The target is a DUF427 domain-containing protein from Gammaproteobacteria, with the sequence MSHLCIRLINSDELLVSADAGQVQQIEGNYYIHPDCIDKDKFETSDRIYNCPVKGTSYWVDVKTKRGYLNDICWVYPDPLPDYRHIAGWYGFYPEQRKYEIEI
The starting binder is a nanobody, numbered here sequentially from its first residue: EVQLQASGGGFVQPGGSLRLSCAASGATLSNYYEGWFRQAPGKEREFVSAISLGNGERHYYADSVKGRFTISRDNSKNTVYLQMNSLRAEDTATYYCAWFRDGPPPDREEYWGQGTQVTVSS

The predicted pose of the binder on its target:
């Protein structure tokens, strides 16, 4: 695949646009390169998830045209060594009621 | 509904072996890790081992058990096994099996079984 987009279902607002080299699919989830993430809109929270396999991750929120959404994606800023290749990348579930992933 | 049943604990001398089983019943879930955790009295629960069923089976071990413990799965029985060899006193704990996700769970916690006691004593 050459390109991936993530859009809000209700408003069709574009959240993410990424080329194939900016996407990794791991355990069925999409990991997006940080350059594709608008830091003015996406805000890393203090809500953590300690994954025994990958390390400590944080939920990430997003400011949209229609409001603020919590827990839209996650990030592992300092994952365990076997997962250094996703350090700072943003994870998105493929199935989620808030957005749709287009490839 | 998914239910996890851990079994196979017991008393064993240092250097001995035990095999724990985690049988799952109910619907099969995809995109989960199946894992073992343990908790000794007065200590926090710690990760022991996990197996993934996604793109190629992968096995994960805490540093403290690498080379001594082996995780495996029998898909026909929907059961995960933890073979524990060369047991030490510090392996004494209640062992729990659980299913957990790659990223933060959107709606709820991981699924947990009831614990099975492992006691390693001379």
């Amino acid at each position: 695949m050459s390109h991936l987009c993530i859009r809000l279902i209700n408003s069709d607002e574009l959240l993410v646009s990424a080329d194939a080299g900016q996407v990794q699919q791991i355990e069925g989830n999409y990991y997006i390169h940080p350059d594709c993430i608008d830091k003015d809109k996406f805000e890393t929270s203090d809500r953590i998830y300690n994954c025994p396999v990958k390390g400590t991750s944080y939920w990430v929120d997003v400011k949209t045209k229609r409001g603020y959404l919590n827990d839209i994606c996650w990030v592992y800023p300092d994952p365990l060594p076997d997962y250094r290749h996703i350090a700072g990348w943003y994870g998105f579930y493929p199935e989620q009621r808030k957005y749709e992933i287009e490839i | 509904e998914v239910q996890l049943q851990a079994s196979g604990g017991g008393f064993v001398q240092p250097g001995g072996s035990l095999r724990l089983s985690c049988a799952a019943s109910g619907a099969t879930l995809s995109n989960y890790y199946e894992g073992w955790f343990r908790q000794a009295p007065g200590k926090e629960r710690e990760f022991v081992s996990a197996i993934s069923l996604g793109n190629g089976e992968r096995h994960y071990y805490a540093d403290s058990v690498k080379g001594r413990f082996t995780i495996s799965r029998d898909n026909s029985k929907n059961t995960v096994y933890l073979q524990m060899n060369s047991l030490r006193a510090e392996d004494t704990a209640t062992y729990y099996c659980a299913w957990f996700r790659d990223g933060p769970p959107p709606d709820r916690e991981e699924y947990w079984g009831q614990g099975t006691q492992v006691t390693v004593s001379s």
Every structure and every judgement of binding below is computed by a prediction model that scores the interface; none of it is measured.

The Ser52 to Arg mutant, altered in the binder's second loop (CDR2), is predicted to bind less strongly than the starting design. Ser52 only grazes the target's Glu27. Arg52 lies against Glu27, forms a salt bridge with it and hydrogen-bonds to its backbone, but also comes near the target's Lys54. That like charge may offset part of the gain, and binder residues Phe100, Asp102 and Pro104 each lose a contact. The edit is dropped, and the starting design remains the current lead.

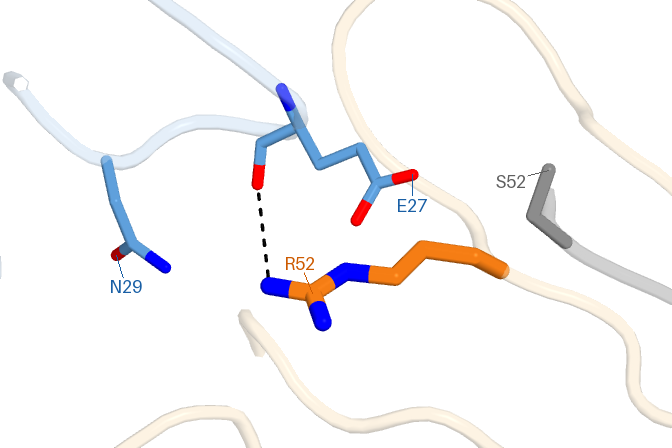
Binder edit Ser52 to Arg, with the old side chain in gray, the new one in orange and target residues Glu27 and Asn29 in blue. Here and below, any dashes link polar atoms that lie close in one sampled model; the text counts only contacts that most of the models share.

The next mutant pairs two edits in the third loop (CDR3), Pro106 to Ala and Glu110 to Tyr. Together they leave the nanobody a weaker binder, by prediction. Pro106 sits against the target's Tyr93, whereas Ala106 has only a marginal contact with Trp59. Glu110 has no lasting contact with the target, and Tyr110 merely skims Tyr49, Asn50 and Pro52. The small alanine probably covers less of the aromatic surface, though the pair cannot show which edit costs more. Neither is kept.

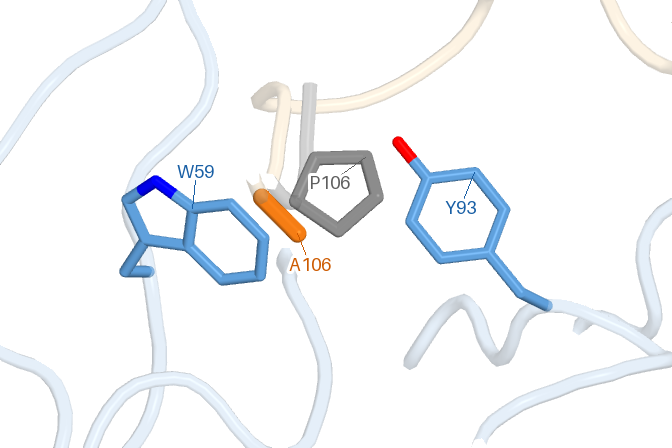
Binder edit Pro106 to Ala, shown with target residues Trp59 and Tyr93.

Following Ser52 to Phe in CDR2 and Pro106 to Ala in CDR3, the modelled complex shows impaired binding. Phe52 now rests on the target's Glu27, which Ser52 hardly reached, while Ala106 loses the contact with Tyr93 and finds no stable replacement. An aromatic ring offers nothing to answer Glu27's charge, which may be why the added contact does not pay. The two edits are not separated here, and the starting design stays the current lead.

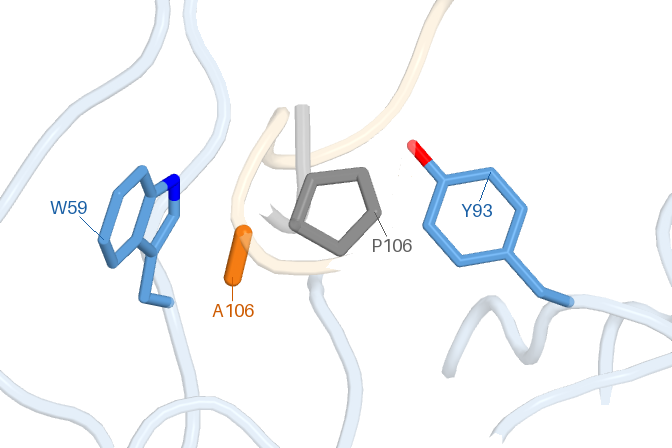
Binder edit Pro106 to Ala, made here alongside Ser52 to Phe, with target residues Trp59 and Tyr93.

The verdict on Tyr33 to Trp in the first loop (CDR1) with Gly103 to Phe in CDR3 is strongly reduced predicted binding. In the current lead, Tyr33 hydrogen-bonds to the target's Glu27 and Lys54 and lies against Glu27 and Val53, while Gly103 gives a backbone hydrogen bond to Tyr93. The model finds no dependable placement for the mutant, so its new contacts cannot be read. A bulky ring in place of glycine may simply not fit, but the pair leaves that open. Both edits are set aside.

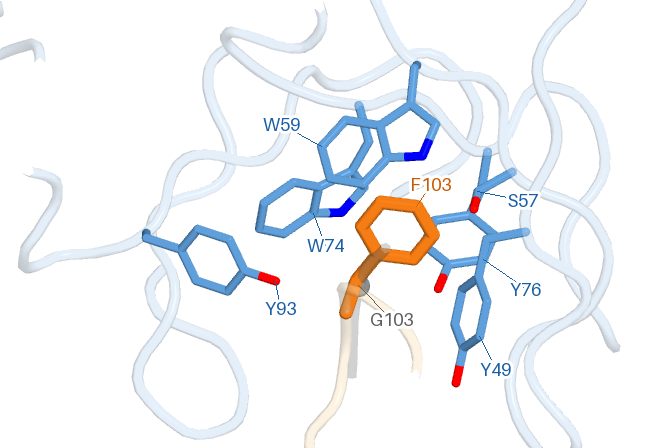
Binder edit Gly103 to Phe, with target residues Tyr49, Ser57, Trp59, Trp74, Tyr76 and Tyr93.

The Arg101 to Pro mutant, changed in CDR3, is predicted to bind less strongly. Arg101 lies along the target's Tyr93 and makes a backbone hydrogen bond to Tyr49. Pro101 keeps that hydrogen bond and touches Tyr49, but no longer reaches Tyr93, and neighbouring Pro106 loses Tyr93 as well. The likely cost is the long side chain that covered this tyrosine. The current lead is unchanged.

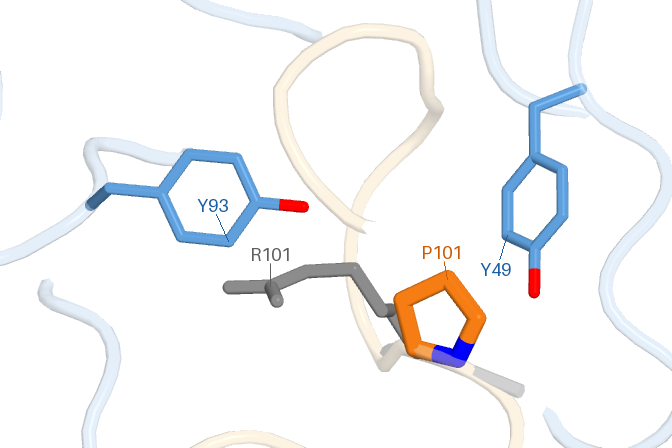
Binder edit Arg101 to Pro, with target residues Tyr49 and Tyr93.

Arg101 to Thr and Gly103 to Glu, both in CDR3, leave the nanobody a much weaker binder in the model's estimate. The current lead has Arg101 against Tyr93 of the target, with backbone hydrogen bonds from Arg101 to Tyr49 and from Gly103 to Tyr93. With both edits in place the predicted pose is unreliable, so there are no new contacts to interpret. Threonine is too short to stand in for arginine, which may contribute, but the blame cannot be divided. The mutant is discarded.

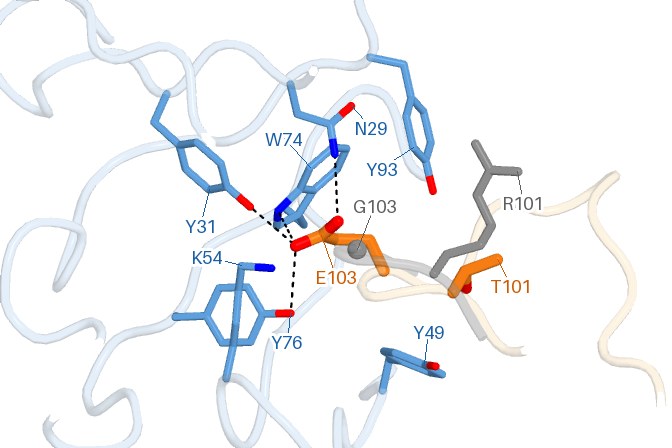
Binder edits Arg101 to Thr and Gly103 to Glu, with target residues Asn29, Tyr31, Tyr49, Lys54, Trp74, Tyr76 and Tyr93.

Following Phe100 to Glu and Gly103 to Glu, again both in CDR3, the complex shows severely impaired binding, as predicted. Phe100 covers Pro52 and Val53, a nonpolar patch of the target, and Gly103 holds Tyr93 through its backbone. Once more the model offers no trustworthy pose. A charged side chain is a poor match for a nonpolar patch, which probably counts against Glu100, although Glu103 may share the fault. The starting design is still the current lead.

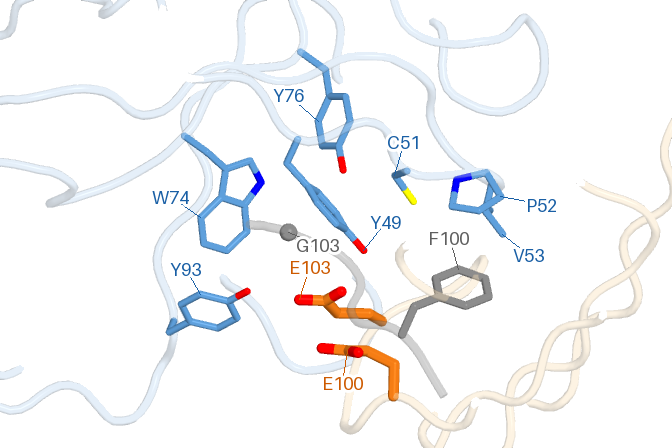
Binder edits Phe100 to Glu and Gly103 to Glu, laid onto the earlier design's pose, with target residues Tyr49, Cys51, Pro52, Val53, Trp74, Tyr76 and Tyr93.

The verdict on Glu110 to Leu, near the end of CDR3, is reduced predicted binding. Neither the glutamate nor the leucine makes a steady contact with the target, and no other contact is seen to change. The contacts therefore do not explain the loss. The edit is not carried forward.

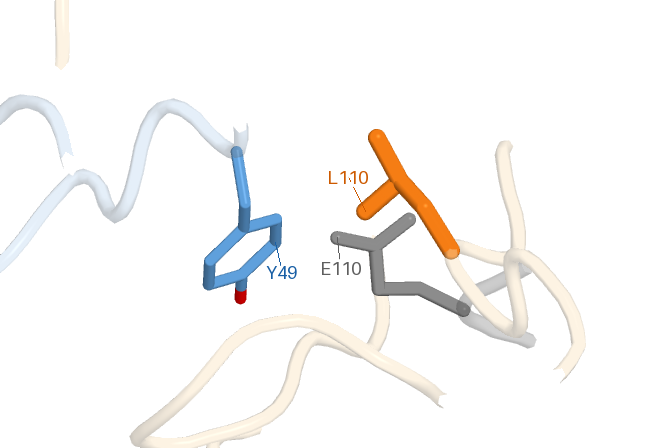
Binder edit Glu110 to Leu, with target residue Tyr49.

The Phe100 to Leu mutant, in CDR3, is expected to bind less strongly. Phe100 spans the target's Pro52 and Val53, while Leu100 keeps only Pro52. Elsewhere in the binder, Phe37 lets go of Pro52 and Pro104 of Tyr49, and new hydrogen bonds from Asn31 to Asn29 and from Arg58 to Tyr83 do not make up the difference. Leucine is nonpolar too, so the shortfall is probably one of size and flat aromatic surface. Phe100 stays.

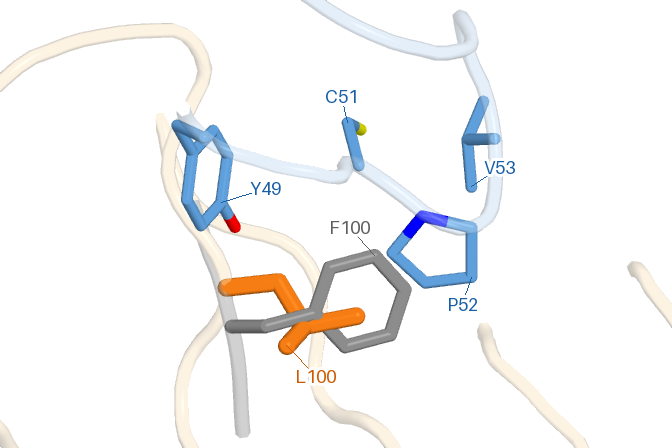
Binder edit Phe100 to Leu, with target residues Tyr49, Cys51, Pro52 and Val53.

Tyr33 to Trp in CDR1, now tried by itself, leaves the nanobody a weaker binder, by prediction. Trp33 still lies against the target's Glu27 and Val53 and hydrogen-bonds to Glu27, but the hydrogen bond that Tyr33 makes to Lys54 is gone. Tryptophan lacks tyrosine's hydroxyl group, a plausible reason for the loss. The predicted drop is smaller than when Gly103 to Phe accompanied this edit. The starting design remains the current lead.

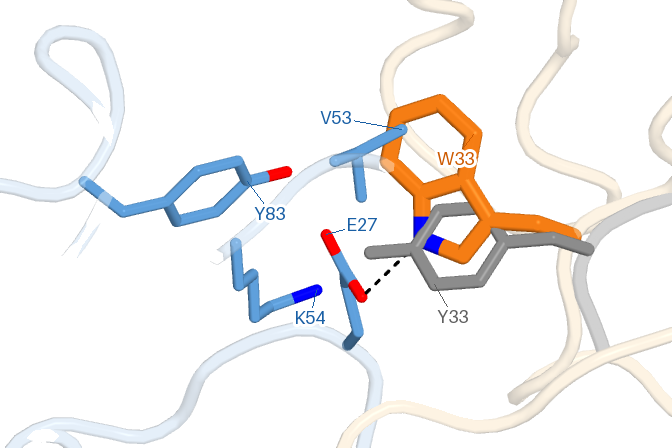
Binder edit Tyr33 to Trp, with target residues Glu27, Val53, Lys54 and Tyr83.

Following Asp102 to Arg in CDR3, the modelled complex shows greatly improved binding. Asp102 has many partners on the target: a salt bridge with Lys54, hydrogen bonds to Asn29 and Tyr31, a backbone hydrogen bond to Tyr76, and contact with Glu27. Arg102 gives up most of these. It lies against Glu27, hydrogen-bonds to that residue's backbone and makes its own backbone hydrogen bond to Lys54. Exchanging a negative charge for a positive one beside Glu27 probably helps, even at the price of a salt bridge. This mutant becomes the current lead.

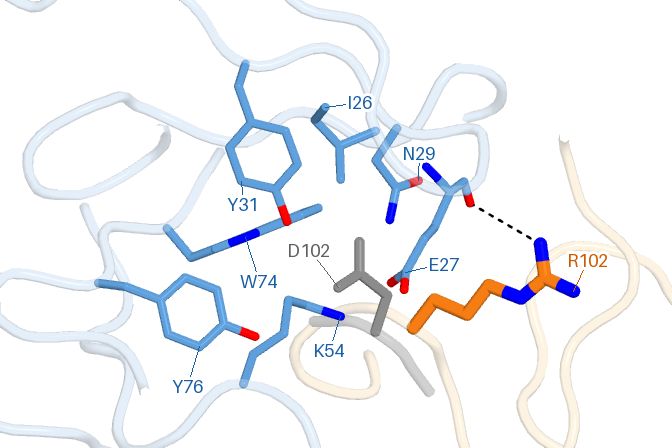
Binder edit Asp102 to Arg, with target residues Ile26, Glu27, Asn29, Tyr31, Lys54, Trp74 and Tyr76.

The verdict on Gly103 to Asp, made on the Arg102 design, is essentially unchanged predicted binding. Gly103 has only its backbone hydrogen bond to the target's Tyr93. Asp103 keeps it and adds hydrogen bonds to Asn29, Tyr31 and Tyr76, a salt bridge with Lys54 and contact with Trp74. Meanwhile the binder's Asn31 loses its contacts with Asn29 and Tyr93, which may cancel part of the gain. The edit is not carried forward, and the Arg102 design remains the current lead.

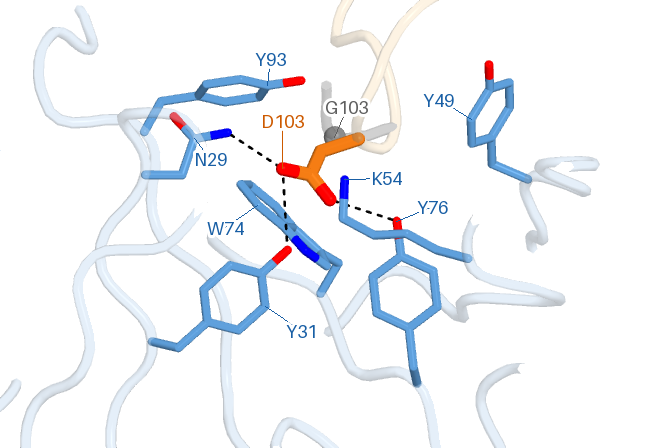
Binder edit Gly103 to Asp, with target residues Asn29, Tyr31, Tyr49, Lys54, Trp74, Tyr76 and Tyr93.

The Arg101 to Pro mutant, tested again on the new background, is predicted to bind far less strongly. Arg101 rests on the target's Tyr93, but Pro101 has only fleeting contact with Tyr49 and Tyr93. Arg102 also loses its hydrogen bond to the backbone of Glu27, and Asn31 and Pro106 both leave Tyr93. As before, the shorter side chain probably gives up cover over this tyrosine. Arg101 is retained.

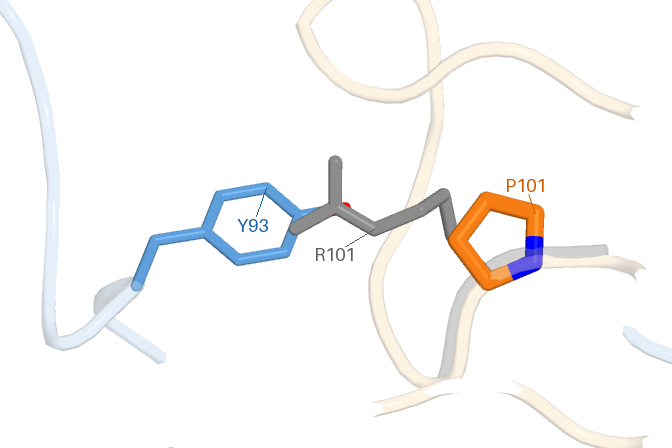
Binder edit Arg101 to Pro on the Arg102 design, with target residue Tyr93.

Gly103 to Leu and Pro105 to Leu, both in CDR3, leave the nanobody a far weaker binder, according to the model's prediction. Gly103 contributes its backbone hydrogen bond to the target's Tyr93, and Pro105 sits against Tyr49. No credible pose emerges for the double mutant, so the new contacts are unknown. Leucine at 103 can offer the nearby Lys54 neither charge nor polarity, one possible factor among several. The current lead does not change.

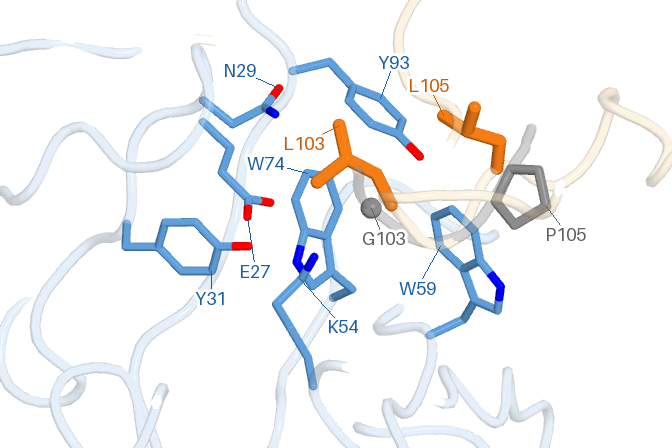
Binder edits Gly103 to Leu and Pro105 to Leu, with target residues Glu27, Asn29, Tyr31, Lys54, Trp59, Trp74 and Tyr93.

Following Pro106 to Arg in CDR3, the complex shows improved binding, as computed. Pro106 leans on the target's Tyr93. Arg106 moves to Trp59 instead and hydrogen-bonds to the backbone of Asp71. A long, polar side chain probably suits this spot because it can cover an aromatic ring and hydrogen-bond as well, which neither proline nor alanine can do with its side chain. The edit is carried forward, so the current lead now has Arg102 and Arg106.

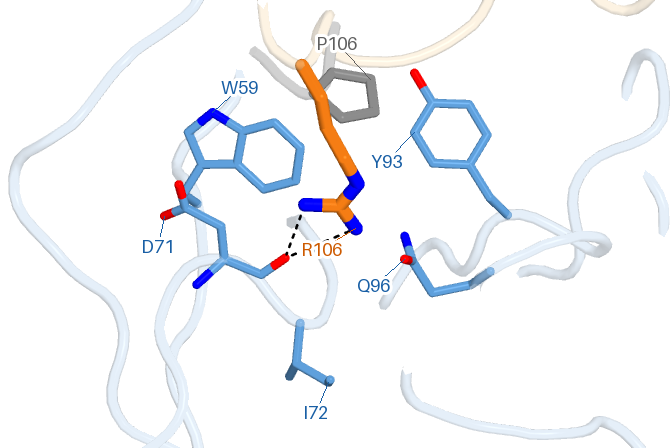
Binder edit Pro106 to Arg, with target residues Trp59, Asp71, Ile72, Tyr93 and Gln96.

The verdict on Ser52 to Arg in CDR2 together with Gly103 to Asp in CDR3 is improved predicted binding. Arg52 forms a salt bridge with the target's Glu27 and a hydrogen bond to Tyr83, this time without crowding Lys54. Asp103 forms a salt bridge with Lys54, hydrogen-bonds to Asn29, Tyr31 and Tyr76, and touches Trp74. Each new charge thus meets its opposite, a likely reason for the gain. Each edit was tried singly on an earlier lead without improving it, so the credit belongs to the pair in this background. Both are kept, and this mutant is the current lead.

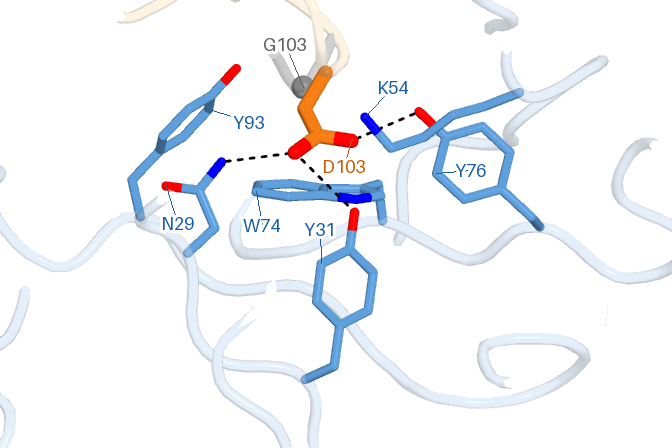
Binder edit Gly103 to Asp, made here alongside Ser52 to Arg, with target residues Asn29, Tyr31, Lys54, Trp74, Tyr76 and Tyr93.

The Pro105 to Ile mutant, in CDR3, is expected to bind less strongly. Pro105 sits against the target's Tyr49, while Ile105 only brushes Trp59 and Tyr93. Arg101 moves onto Tyr49, and Pro104 and Arg106 each gain a contact, yet the predicted balance is still unfavourable. Proline often pairs well with aromatic rings, and losing that pairing may be the cost. Pro105 is kept.

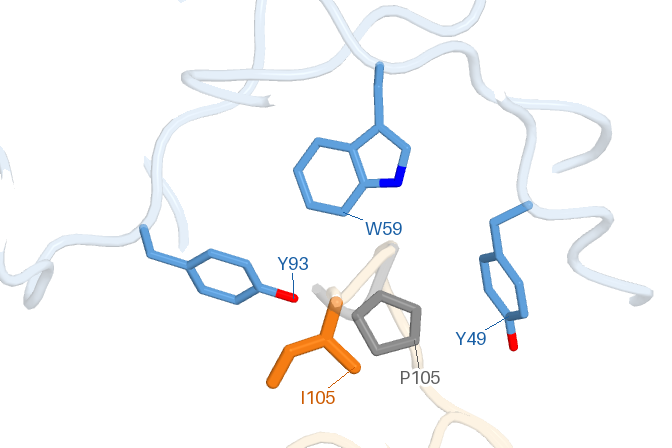
Binder edit Pro105 to Ile, with target residues Tyr49, Trp59 and Tyr93.

Pro104 to Val, also in CDR3, leaves the nanobody a much weaker binder, by prediction. Val104 preserves all of Pro104's own contacts: Tyr49, Trp59 and Trp74 of the target, and the backbone hydrogen bond to Tyr93. The changes lie elsewhere, as Tyr33 loses its hydrogen bond to Tyr83 and Asp103 loses its backbone hydrogen bond to Tyr93 and comes near the like-charged Glu27. These shifts may contribute, but they do not clearly account for so large a drop. The edit is rejected.

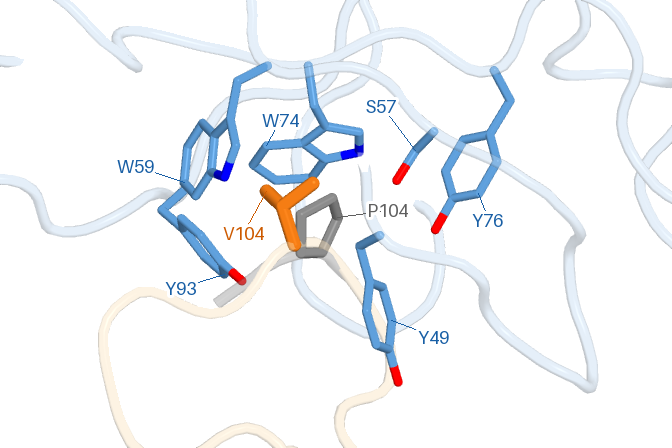
Binder edit Pro104 to Val, with target residues Tyr49, Ser57, Trp59, Trp74, Tyr76 and Tyr93.

Following Asp103 to His in CDR3, the modelled complex shows impaired binding. His103 keeps hydrogen bonds to the target's Asn29 and Tyr31, adds one to the backbone of Glu27, and touches Asn29, Tyr31, Trp74 and Tyr93. It loses the salt bridge with Lys54, the hydrogen bond to Tyr76 and the backbone hydrogen bond to Tyr93. The missing negative charge opposite Lys54 is the probable reason. Asp103 stays, and the current lead is unchanged.

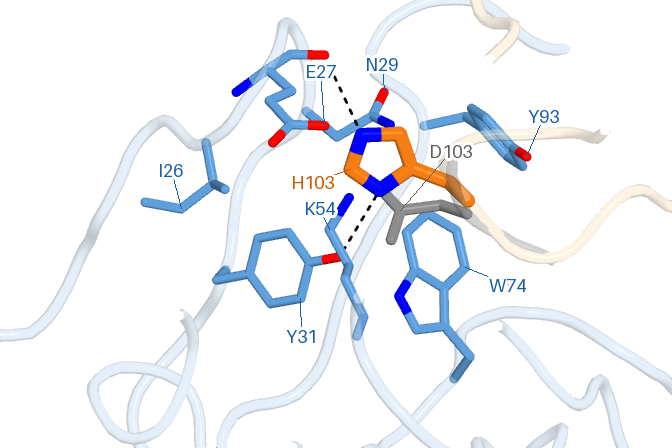
Binder edit Asp103 to His, with target residues Ile26, Glu27, Asn29, Tyr31, Lys54, Trp74 and Tyr93.

The best design overall carries Arg52, Arg102, Asp103 and Arg106, and is predicted to bind far more strongly than the starting nanobody: EVQLQASGGGFVQPGGSLRLSCAASGATLSNYYEGWFRQAPGKEREFVSAIRLGNGERHYYADSVKGRFTISRDNSKNTVYLQMNSLRAEDTATYYCAWFRRDPPRDREEYWGQGTQVTVSS

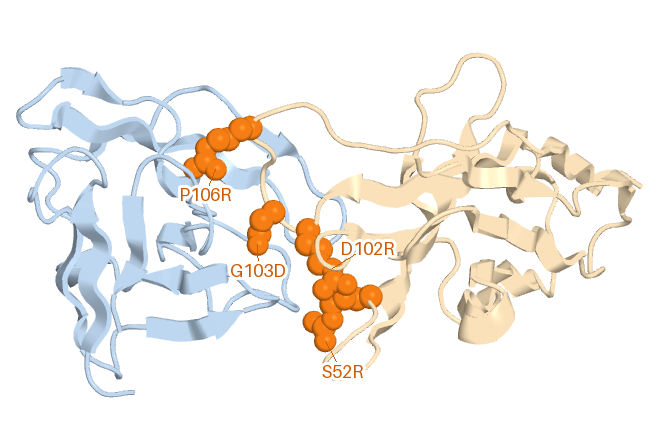
The whole complex of the best design, with the target in pale blue, the binder in pale orange and the side chains that differ from the start as orange spheres.

What the predictions favor for this target is a CDR3 that carries most of the interface, supported by CDR1 and CDR2, with charges placed to match. Near the target's Glu27 they favor positive side chains. Arg102 brings the clearest single gain, while Arg52 helps only in company with Asp103. Near Lys54 they favor a short acid at 103. Aspartate outdoes histidine there, and phenylalanine, leucine and glutamate appear only in failed pairs, so their individual costs remain uncertain.

The nonpolar patch of Pro52 and Val53 calls for a large aromatic side chain. Phe100 serves it better than leucine, and glutamate fails there in a pair. Tyr33 is preferred to tryptophan, probably because it combines a ring with a hydroxyl group. Around Tyr49, Trp59, Trp74 and Tyr93, the predictions favor keeping Pro104 and Pro105, keeping Arg101 for its reach to Tyr93, and placing a long polar arginine at 106, where alanine does poorly in both pairs that include it. Glu110 is also best left alone, though its contacts do not say why.

The things to avoid, on these predictions, are a positive side chain crowding Lys54, an acid drawn close to Glu27, a charge facing the Pro52 and Val53 patch, and substitutions for the CDR3 prolines at 104 and 105, even by side chains that seem to keep the same contacts.